Interviewer: How does a small helical protein grip exposed isoleucines and valine while satisfying the charged and polar groups around them? That is the problem at this site on the anti-sigma factor antagonist.

The target sequence: MTDPTLTATRRTHAGGATVLAVAGELDHHTAPELTRLIQEEPFGPALPVLIDLSGLTYCDSTGITVLIGADRQAREAGAPLVLVGVTADQMHVFRIIGLDQLFTFQPTVEDAIEALRA

The starting minibinder, 70 residues long: NKEKSESEEEYFKRIIKMAKRFKKSLRENIENGNFPNPDFNKEQYEELDKLFDKRFKKFIEKEEKKLKKQ

A model of the two together, with the target as the first chain:
């Protein structure tokens, strides 16, 4: 294991969307860092939020609750939320868990931006 | 996707193990009262648990039928 910690950063994409980029392991130990970034995010109807999971190497049930909480917060504010870059293995597990119908998924940040403009 | 040398059966077994580890973590949180995300309460954990059981049962049933048809 080369990096067991979570890296969570916020940036604005050229199209104006917020990107919360996550790398590493999302579990009980690391979930508070991502939760804090989500709580600081100003969700609103014209403020799309993309959570880039392309760097995610592990996610347990605690980690999933953070993502579900972000989706609920976005829905309450009328904000679009998209999960980006989920790996094929992780997506298969999401399908078994039943999360494939809960979230909006796109392969890349660019795909998500294109879909939101349509 | 599957690794090149991995059979379809070995791939599904790997995915099943990953899903079962998630379920174990979920049950432990519910049974021990561990709800570390303040925005995700016990009722929401139990809804996720019910959804998992429904979908996992169907996944396992589909996999078992596929293996029998070989």
């Amino acid at each position: 294991m080369t990096d067991p910690t979570l890296t969570a950063t916020r940036r604005t994409h050229a199209g104006g969307a917020t990107v919360l980029a996550v790398a590493g392991e999302l579990d009980h130990h690391t979930a508070p860092e991502l939760t804090r970034l989500i709580q600081e995010e100003p969700f609103g109807p014209a403020l799309p939020v993309l959570i880039d999971l392309s760097g995610l190497t592990y996610c347990d049930s605690t980690g999933i609750t953070v993502l579900i909480g972000a989706d609920r917060q976005a829905r309450e504010a009328g904000a679009p939320l998209v999960l980006v870059g989920v790996t094929a293995d992780q997506m298969h597990v999401f399908r078994i868990i039943g999360l494939d119908q809960l979230f909006t998924f796109q392969p890349t940040v660019e795909d998500a931006i294109e879909a939101l403009r349509a | 996707n599957k690794e090149k040398s991995e059979s379809e059966e070995e791939y599904f077994k790997r995915i099943i193990k990953m899903a079962k580890r998630f379920k174990k973590s979920l049950r432990e949180n519910i049974e021990n009262g561990n709800f570390p995300n303040p925005d995700f309460n016990k009722e929401q954990y139990e809804e996720l648990d019910k959804l998992f059981d429904k979908r996992f049962k169907k996944f396992i049933e589909k996999e078992e039928k596929k293996l029998k048809k070989q």

Designer: It lays two helices and their connecting loop across the site. All structures here are predicted, and the binding outcomes are computed from them rather than measured. Each variant is compared with the parent sequence, the best design up to that point.

Interviewer: What does changing the binder's Leu48 to Tyr do, in the second helix?

Designer: It is computed to be unfavorable. Leu48 only grazes target Ile97, and with tyrosine the binder cannot be placed reliably. The rigid ring may be too bulky there.

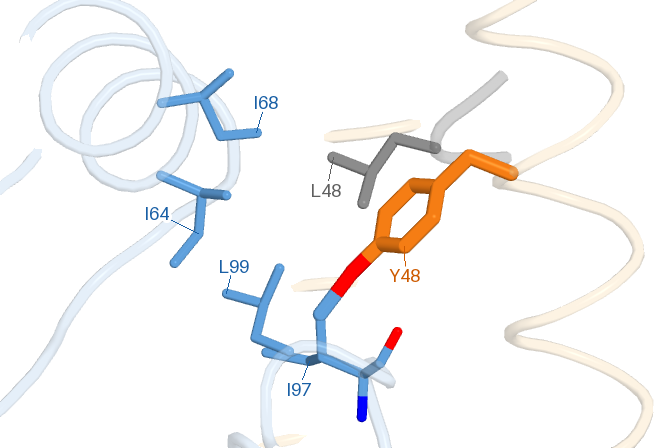
Leu48 to Tyr, with the old side chain gray, the new one orange, and target Ile64, Ile68, Ile97 and Leu99 blue. Here and below, any dashes link polar atoms that lie close in one sampled model; the text goes by what most predictions agree on, which may be fewer bonds.

Interviewer: And Ser25 to Lys, in the first helix?

Designer: That variant is expected to be a much weaker binder. Ser25 hydrogen-bonds to target Ser61, while lysine leaves the binding mode uncertain. A long side chain probably crowds this close approach.

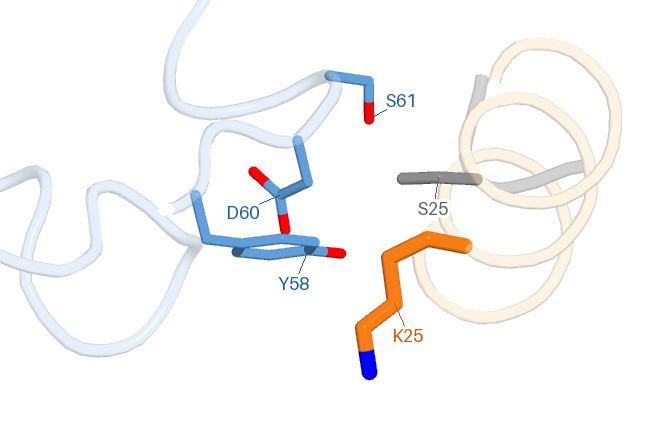
Ser25 to Lys, beside target Tyr58, Asp60 and Ser61.

Interviewer: What about Asn29 to His in the first helix, with Phe40 to Asp in the loop?

Designer: The pair is computed to be unfavorable. Asn29 hydrogen-bonds to target Ser61, and Phe40 covers target Thr65 and Ile68. No dependable complex emerges for the variant. Putting a charge against isoleucine could be costly, but either mutation may be responsible.

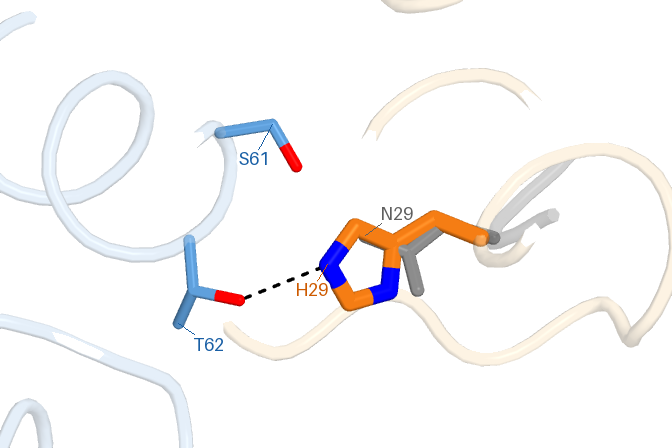
Asn29 to His, near target Ser61 and Thr62.

Interviewer: How does Leu48 to Met fare?

Designer: It is computed to be favorable and enters the parent sequence. In place of leucine's glancing contact, methionine rests against target Ser61, although binder Ser25 loses its hydrogen bond there. A flexible chain may fit where tyrosine's ring cannot.

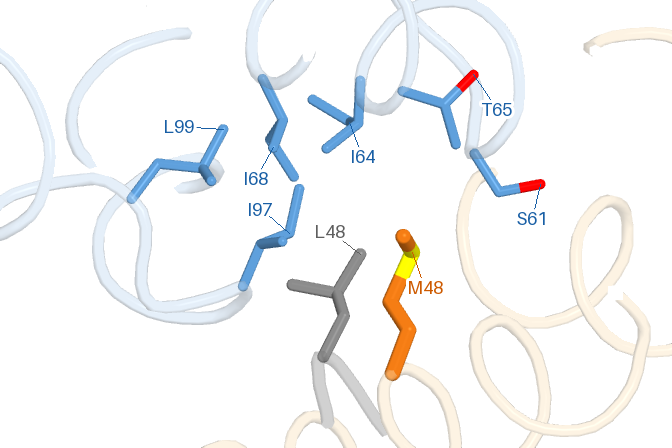
Leu48 to Met, among target Ser61, Ile64, Ile68 and Ile97.

Interviewer: Take Tyr11 to Gln in the first helix and Asp39 to Pro in the loop.

Designer: This is expected to be a stronger binder, and both mutations stay. Tyr11 lies against target His92 and hydrogen-bonds to it, whereas Gln11 bonds to target Asp89. Pro39 gives up a salt bridge to target Arg72 for a light touch. Proline might stiffen the loop, though neither mutation is isolated.

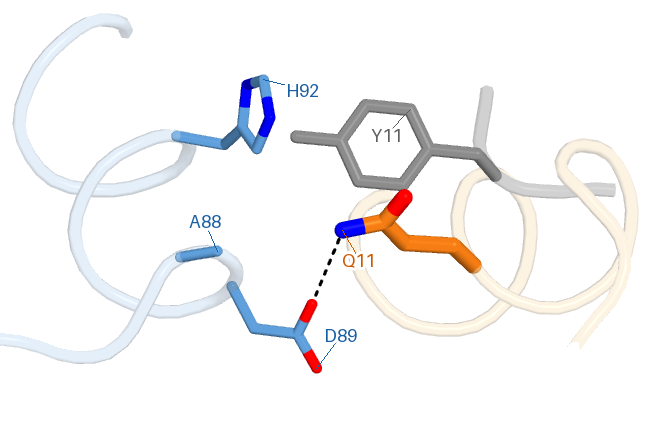
Tyr11 to Gln, with target Ala88, Asp89 and His92.

Interviewer: What of Ile15 to Phe, Met18 to Phe and Phe22 to Asn, along the first helix?

Designer: They are computed to be strongly unfavorable, with no reliable placement. In the parent sequence, Ile15 meets target Asp89 and His92, Met18 meets target Asp89, Gln90 and Val93, and Phe22 spans target Asp60, Ser61, Ile64 and Ile97. Adding bulk at two positions and removing a ring at the third plausibly spoils the fit.

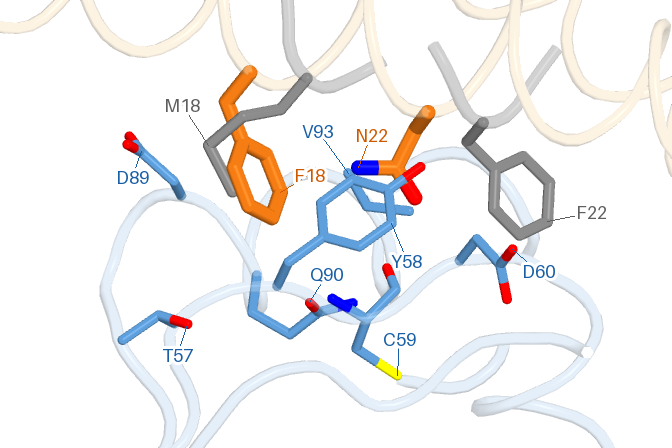
Met18 to Phe and Phe22 to Asn, facing target Tyr58, Asp60, Gln90 and Val93.

Interviewer: And Arg21 to Ala with Arg55 to Leu, one in each helix?

Designer: The variant is expected to be a far weaker binder, and its position is unresolved. Arg21 forms a salt bridge with target Glu25 and contacts target Tyr58. Arg55 pairs with target Asp100 and hydrogen-bonds to the backbone of target Arg95. Neither replacement side chain can supply such polar links, which may explain the loss.

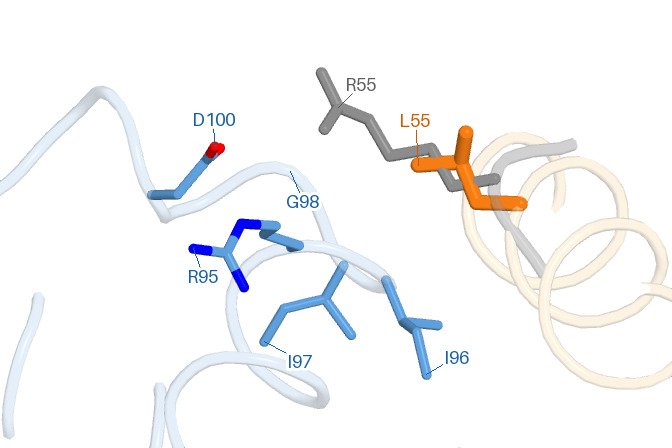
Arg55 to Leu, near target Arg95, Ile96, Gly98 and Asp100.

Interviewer: Suppose we combine Met18 to Tyr, Ser25 to Leu and Phe40 to Asn?

Designer: That is computed to be unfavorable. Tyr18 gains hydrogen bonds to the target's Gln90 and Cys59 backbone, but Leu25 trades a hydrogen bond to target Asp60 for packing, and Asn40 lets go of target Thr65 and Ile68. Binder Arg21 also loses its salt bridge and backbone bond. The gains apparently fail to cover the losses.

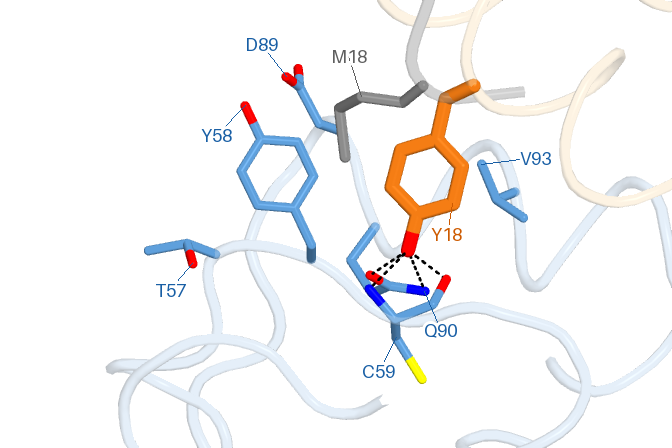
Met18 to Tyr, among target Cys59, Gln90 and Val93.

Interviewer: What happens with Arg14 to Lys in the first helix and Phe59 to Met in the second?

Designer: They are computed to be highly unfavorable. Met59 still sits on target Ile96, but Lys14 hardly reaches target Asp89, arginine's salt-bridge partner. Equal charge need not give equal geometry, though losing the ring at 59 may also matter.

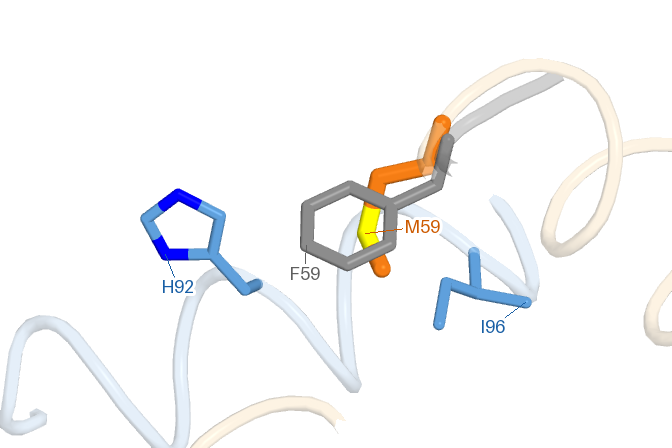
Phe59 to Met, beside target His92 and Ile96.

Interviewer: And Arg14 to Asn, with Phe52 to Leu in the second helix?

Designer: This is expected to be a much weaker binder, with no trustworthy complex. Neutral asparagine cannot form the salt bridge to target Asp89, and leucine offers target Ile96 less surface than Phe52 does. Both variants that replace Arg14 fare badly, suggesting a role for it without isolating one.

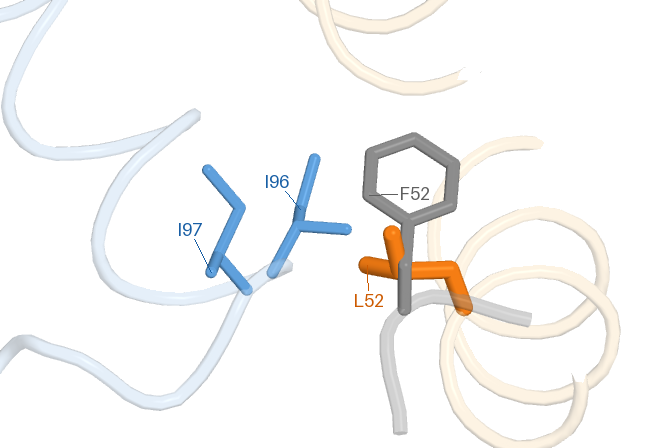
Phe52 to Leu, with target Ile96 and Ile97.

Interviewer: How about Phe22 to Leu, Asn29 to Asp and Pro39 to Met?

Designer: The combination is computed to be unfavorable. Leu22 keeps the ring's partners, Asp29 hydrogen-bonds to target Thr62 instead of Ser61, and Met39 engages target Arg72 and Gln73. However, binder Arg21 loses its bonds to target Glu25 and Tyr58, and Met18 leaves target Gln90, so the helix may sit differently.

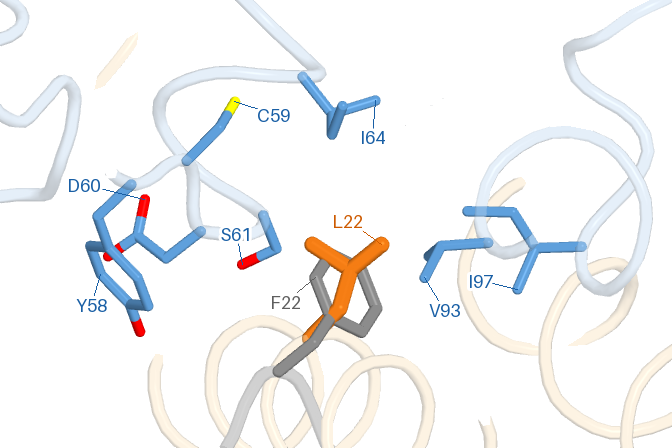
Phe22 to Leu, among target Asp60, Ser61, Ile64 and Ile97.

Interviewer: What does Leu51 to Arg do, in the second helix?

Designer: It is computed to be favorable and is carried forward. Leucine skims target Ile96, Ile97 and Gly98, and arginine skims only Ile96. The contacts do not explain the gain.

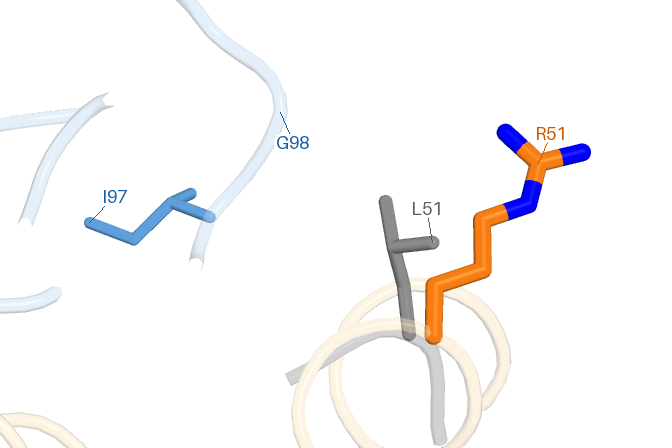
Leu51 to Arg, near target Ile97 and Gly98.

Interviewer: Then Asn29 to Leu, the loop's Asn37 to Asp, and Arg51 to Gly?

Designer: The result is expected to be a stronger binder and becomes the parent sequence. Position 29 surrenders hydrogen bonds to target Ser61 and Thr62, position 37 loses its bond to target Thr65, and 51 stays marginal. Meanwhile, binder Pro36 and Pro39 settle onto target Thr65 and Ile68, and Ser25 swaps its bond to target Asp60 for a backbone bond to target Ser61. The benefit may come from this reseating.

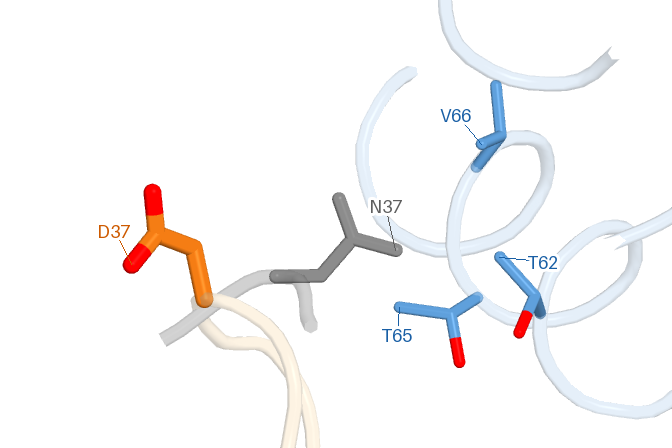
Asn37 to Asp, beside target Thr62, Thr65 and Val66.

Interviewer: What follows from Phe22 to Val with Ser25 to His?

Designer: They are computed to be very unfavorable, and the binder finds no convincing position. Phe22 reaches target Ile64 and Ile97, while Ser25 hydrogen-bonds to target Ser61. Valine is probably too short for the first role, and histidine too large for the second.

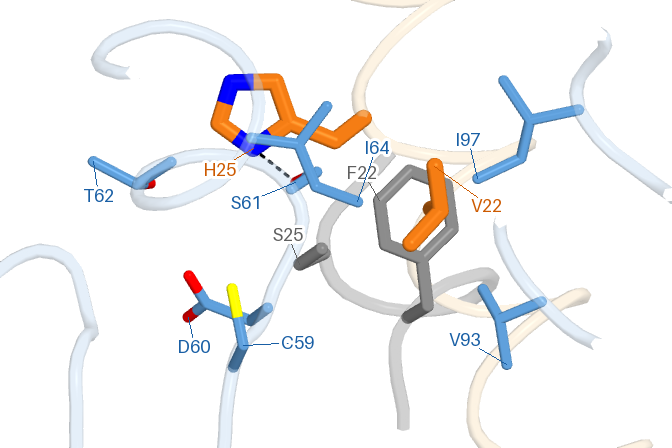
Phe22 to Val and Ser25 to His, facing target Asp60, Ser61, Ile64 and Ile97.

Interviewer: And Phe59 to Tyr?

Designer: It is computed to be about neutral, so the parent sequence stands. The ring loses contact with target His92 but stays on target Ile96, and the hydroxyl gains no target partner.

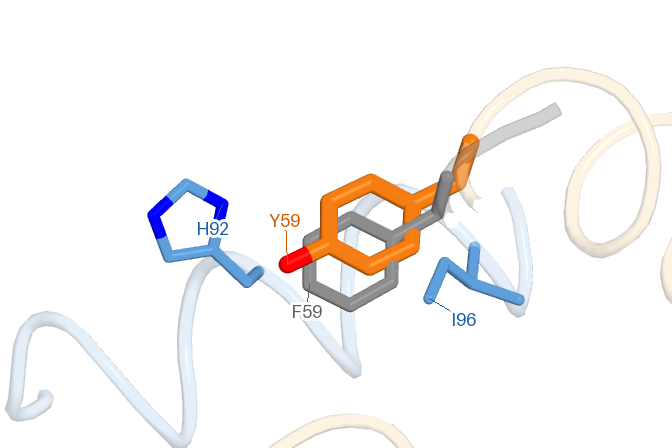
Phe59 to Tyr, with target His92 and Ile96.

Interviewer: What about Ile15 to Val?

Designer: It is expected to bind about as well and is not adopted. Valine preserves the packing against target Asp89 and His92, which may be enough, although binder Arg55 loses its bond to the backbone of target Arg95.

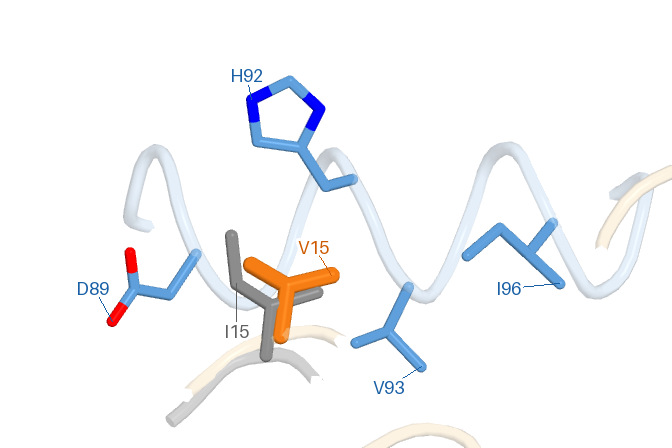
Ile15 to Val, among target Asp89, His92, Val93 and Ile96.

Interviewer: How does Pro38 to Ser in the loop fare together with Phe59 to Tyr?

Designer: The pair is computed to be favorable, and both are kept. Pro38 brushes target Arg72, whereas Ser38 brushes target Thr65, which binder Pro36 leaves. Tyr59 again retains target Ile96 without His92. Since tyrosine alone is neutral, serine seems to contribute, by itself or in combination, but the contacts do not show how.

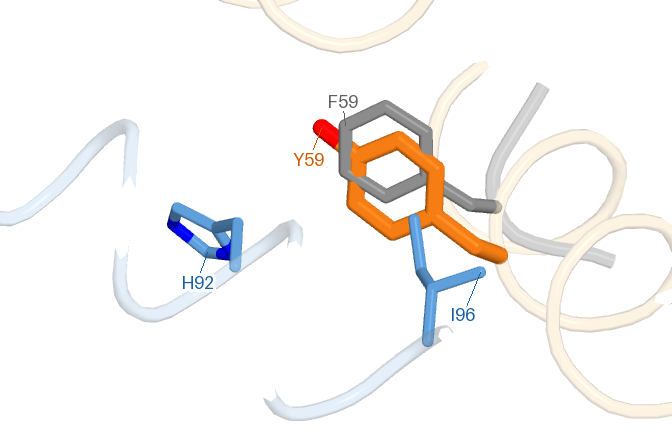
Phe59 to Tyr, next to target His92 and Ile96.

Interviewer: Which design is best overall?

Designer: That last variant, which is expected to be a far stronger binder than the start and has a confidently predicted interface. It carries Gln11, Leu29, Asp37, Ser38, Pro39, Met48, Gly51 and Tyr59.

Its sequence: NKEKSESEEEQFKRIIKMAKRFKKSLRELIENGNFPDSPFNKEQYEEMDKGFDKRFKKYIEKEEKKLKKQ

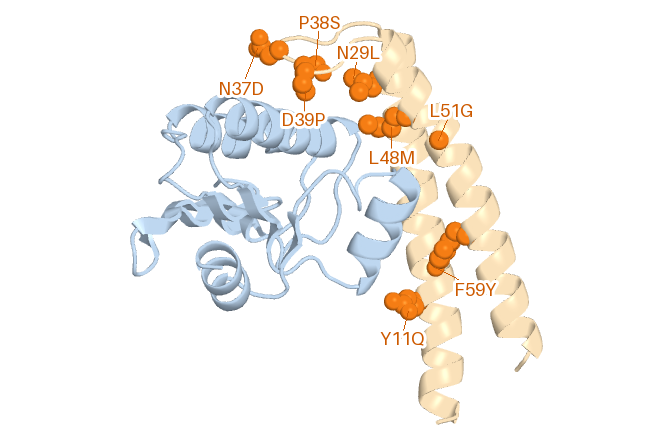
The final complex, with the target pale blue, the binder pale orange, and side chains that differ from the start as orange spheres.

Interviewer: So what does this target want from a binder?

Designer: The predictions favor a hydrophobic center: Phe22 on target Ile64 and Ile97, Met18 on target Val93, Phe40 on target Ile68, flexible Met48 on target Ile97, and aromatic rings at binder positions 52, 56 and 59 around target Ile96. At the rim they favor small, polar Ser25 against target Ser61, Arg14 and Arg21 paired with target Asp89 and Glu25, and Arg55 bonding to the target backbone. Binder positions 29 and 37 can do without their hydrogen bonds, and 51 needs no side chain.

The clearest things to avoid are lysine at 25 and tyrosine at 48. The predictions also argue against shrinking Phe22, making position 40 polar or replacing the rim arginines, though that evidence comes from combined mutations.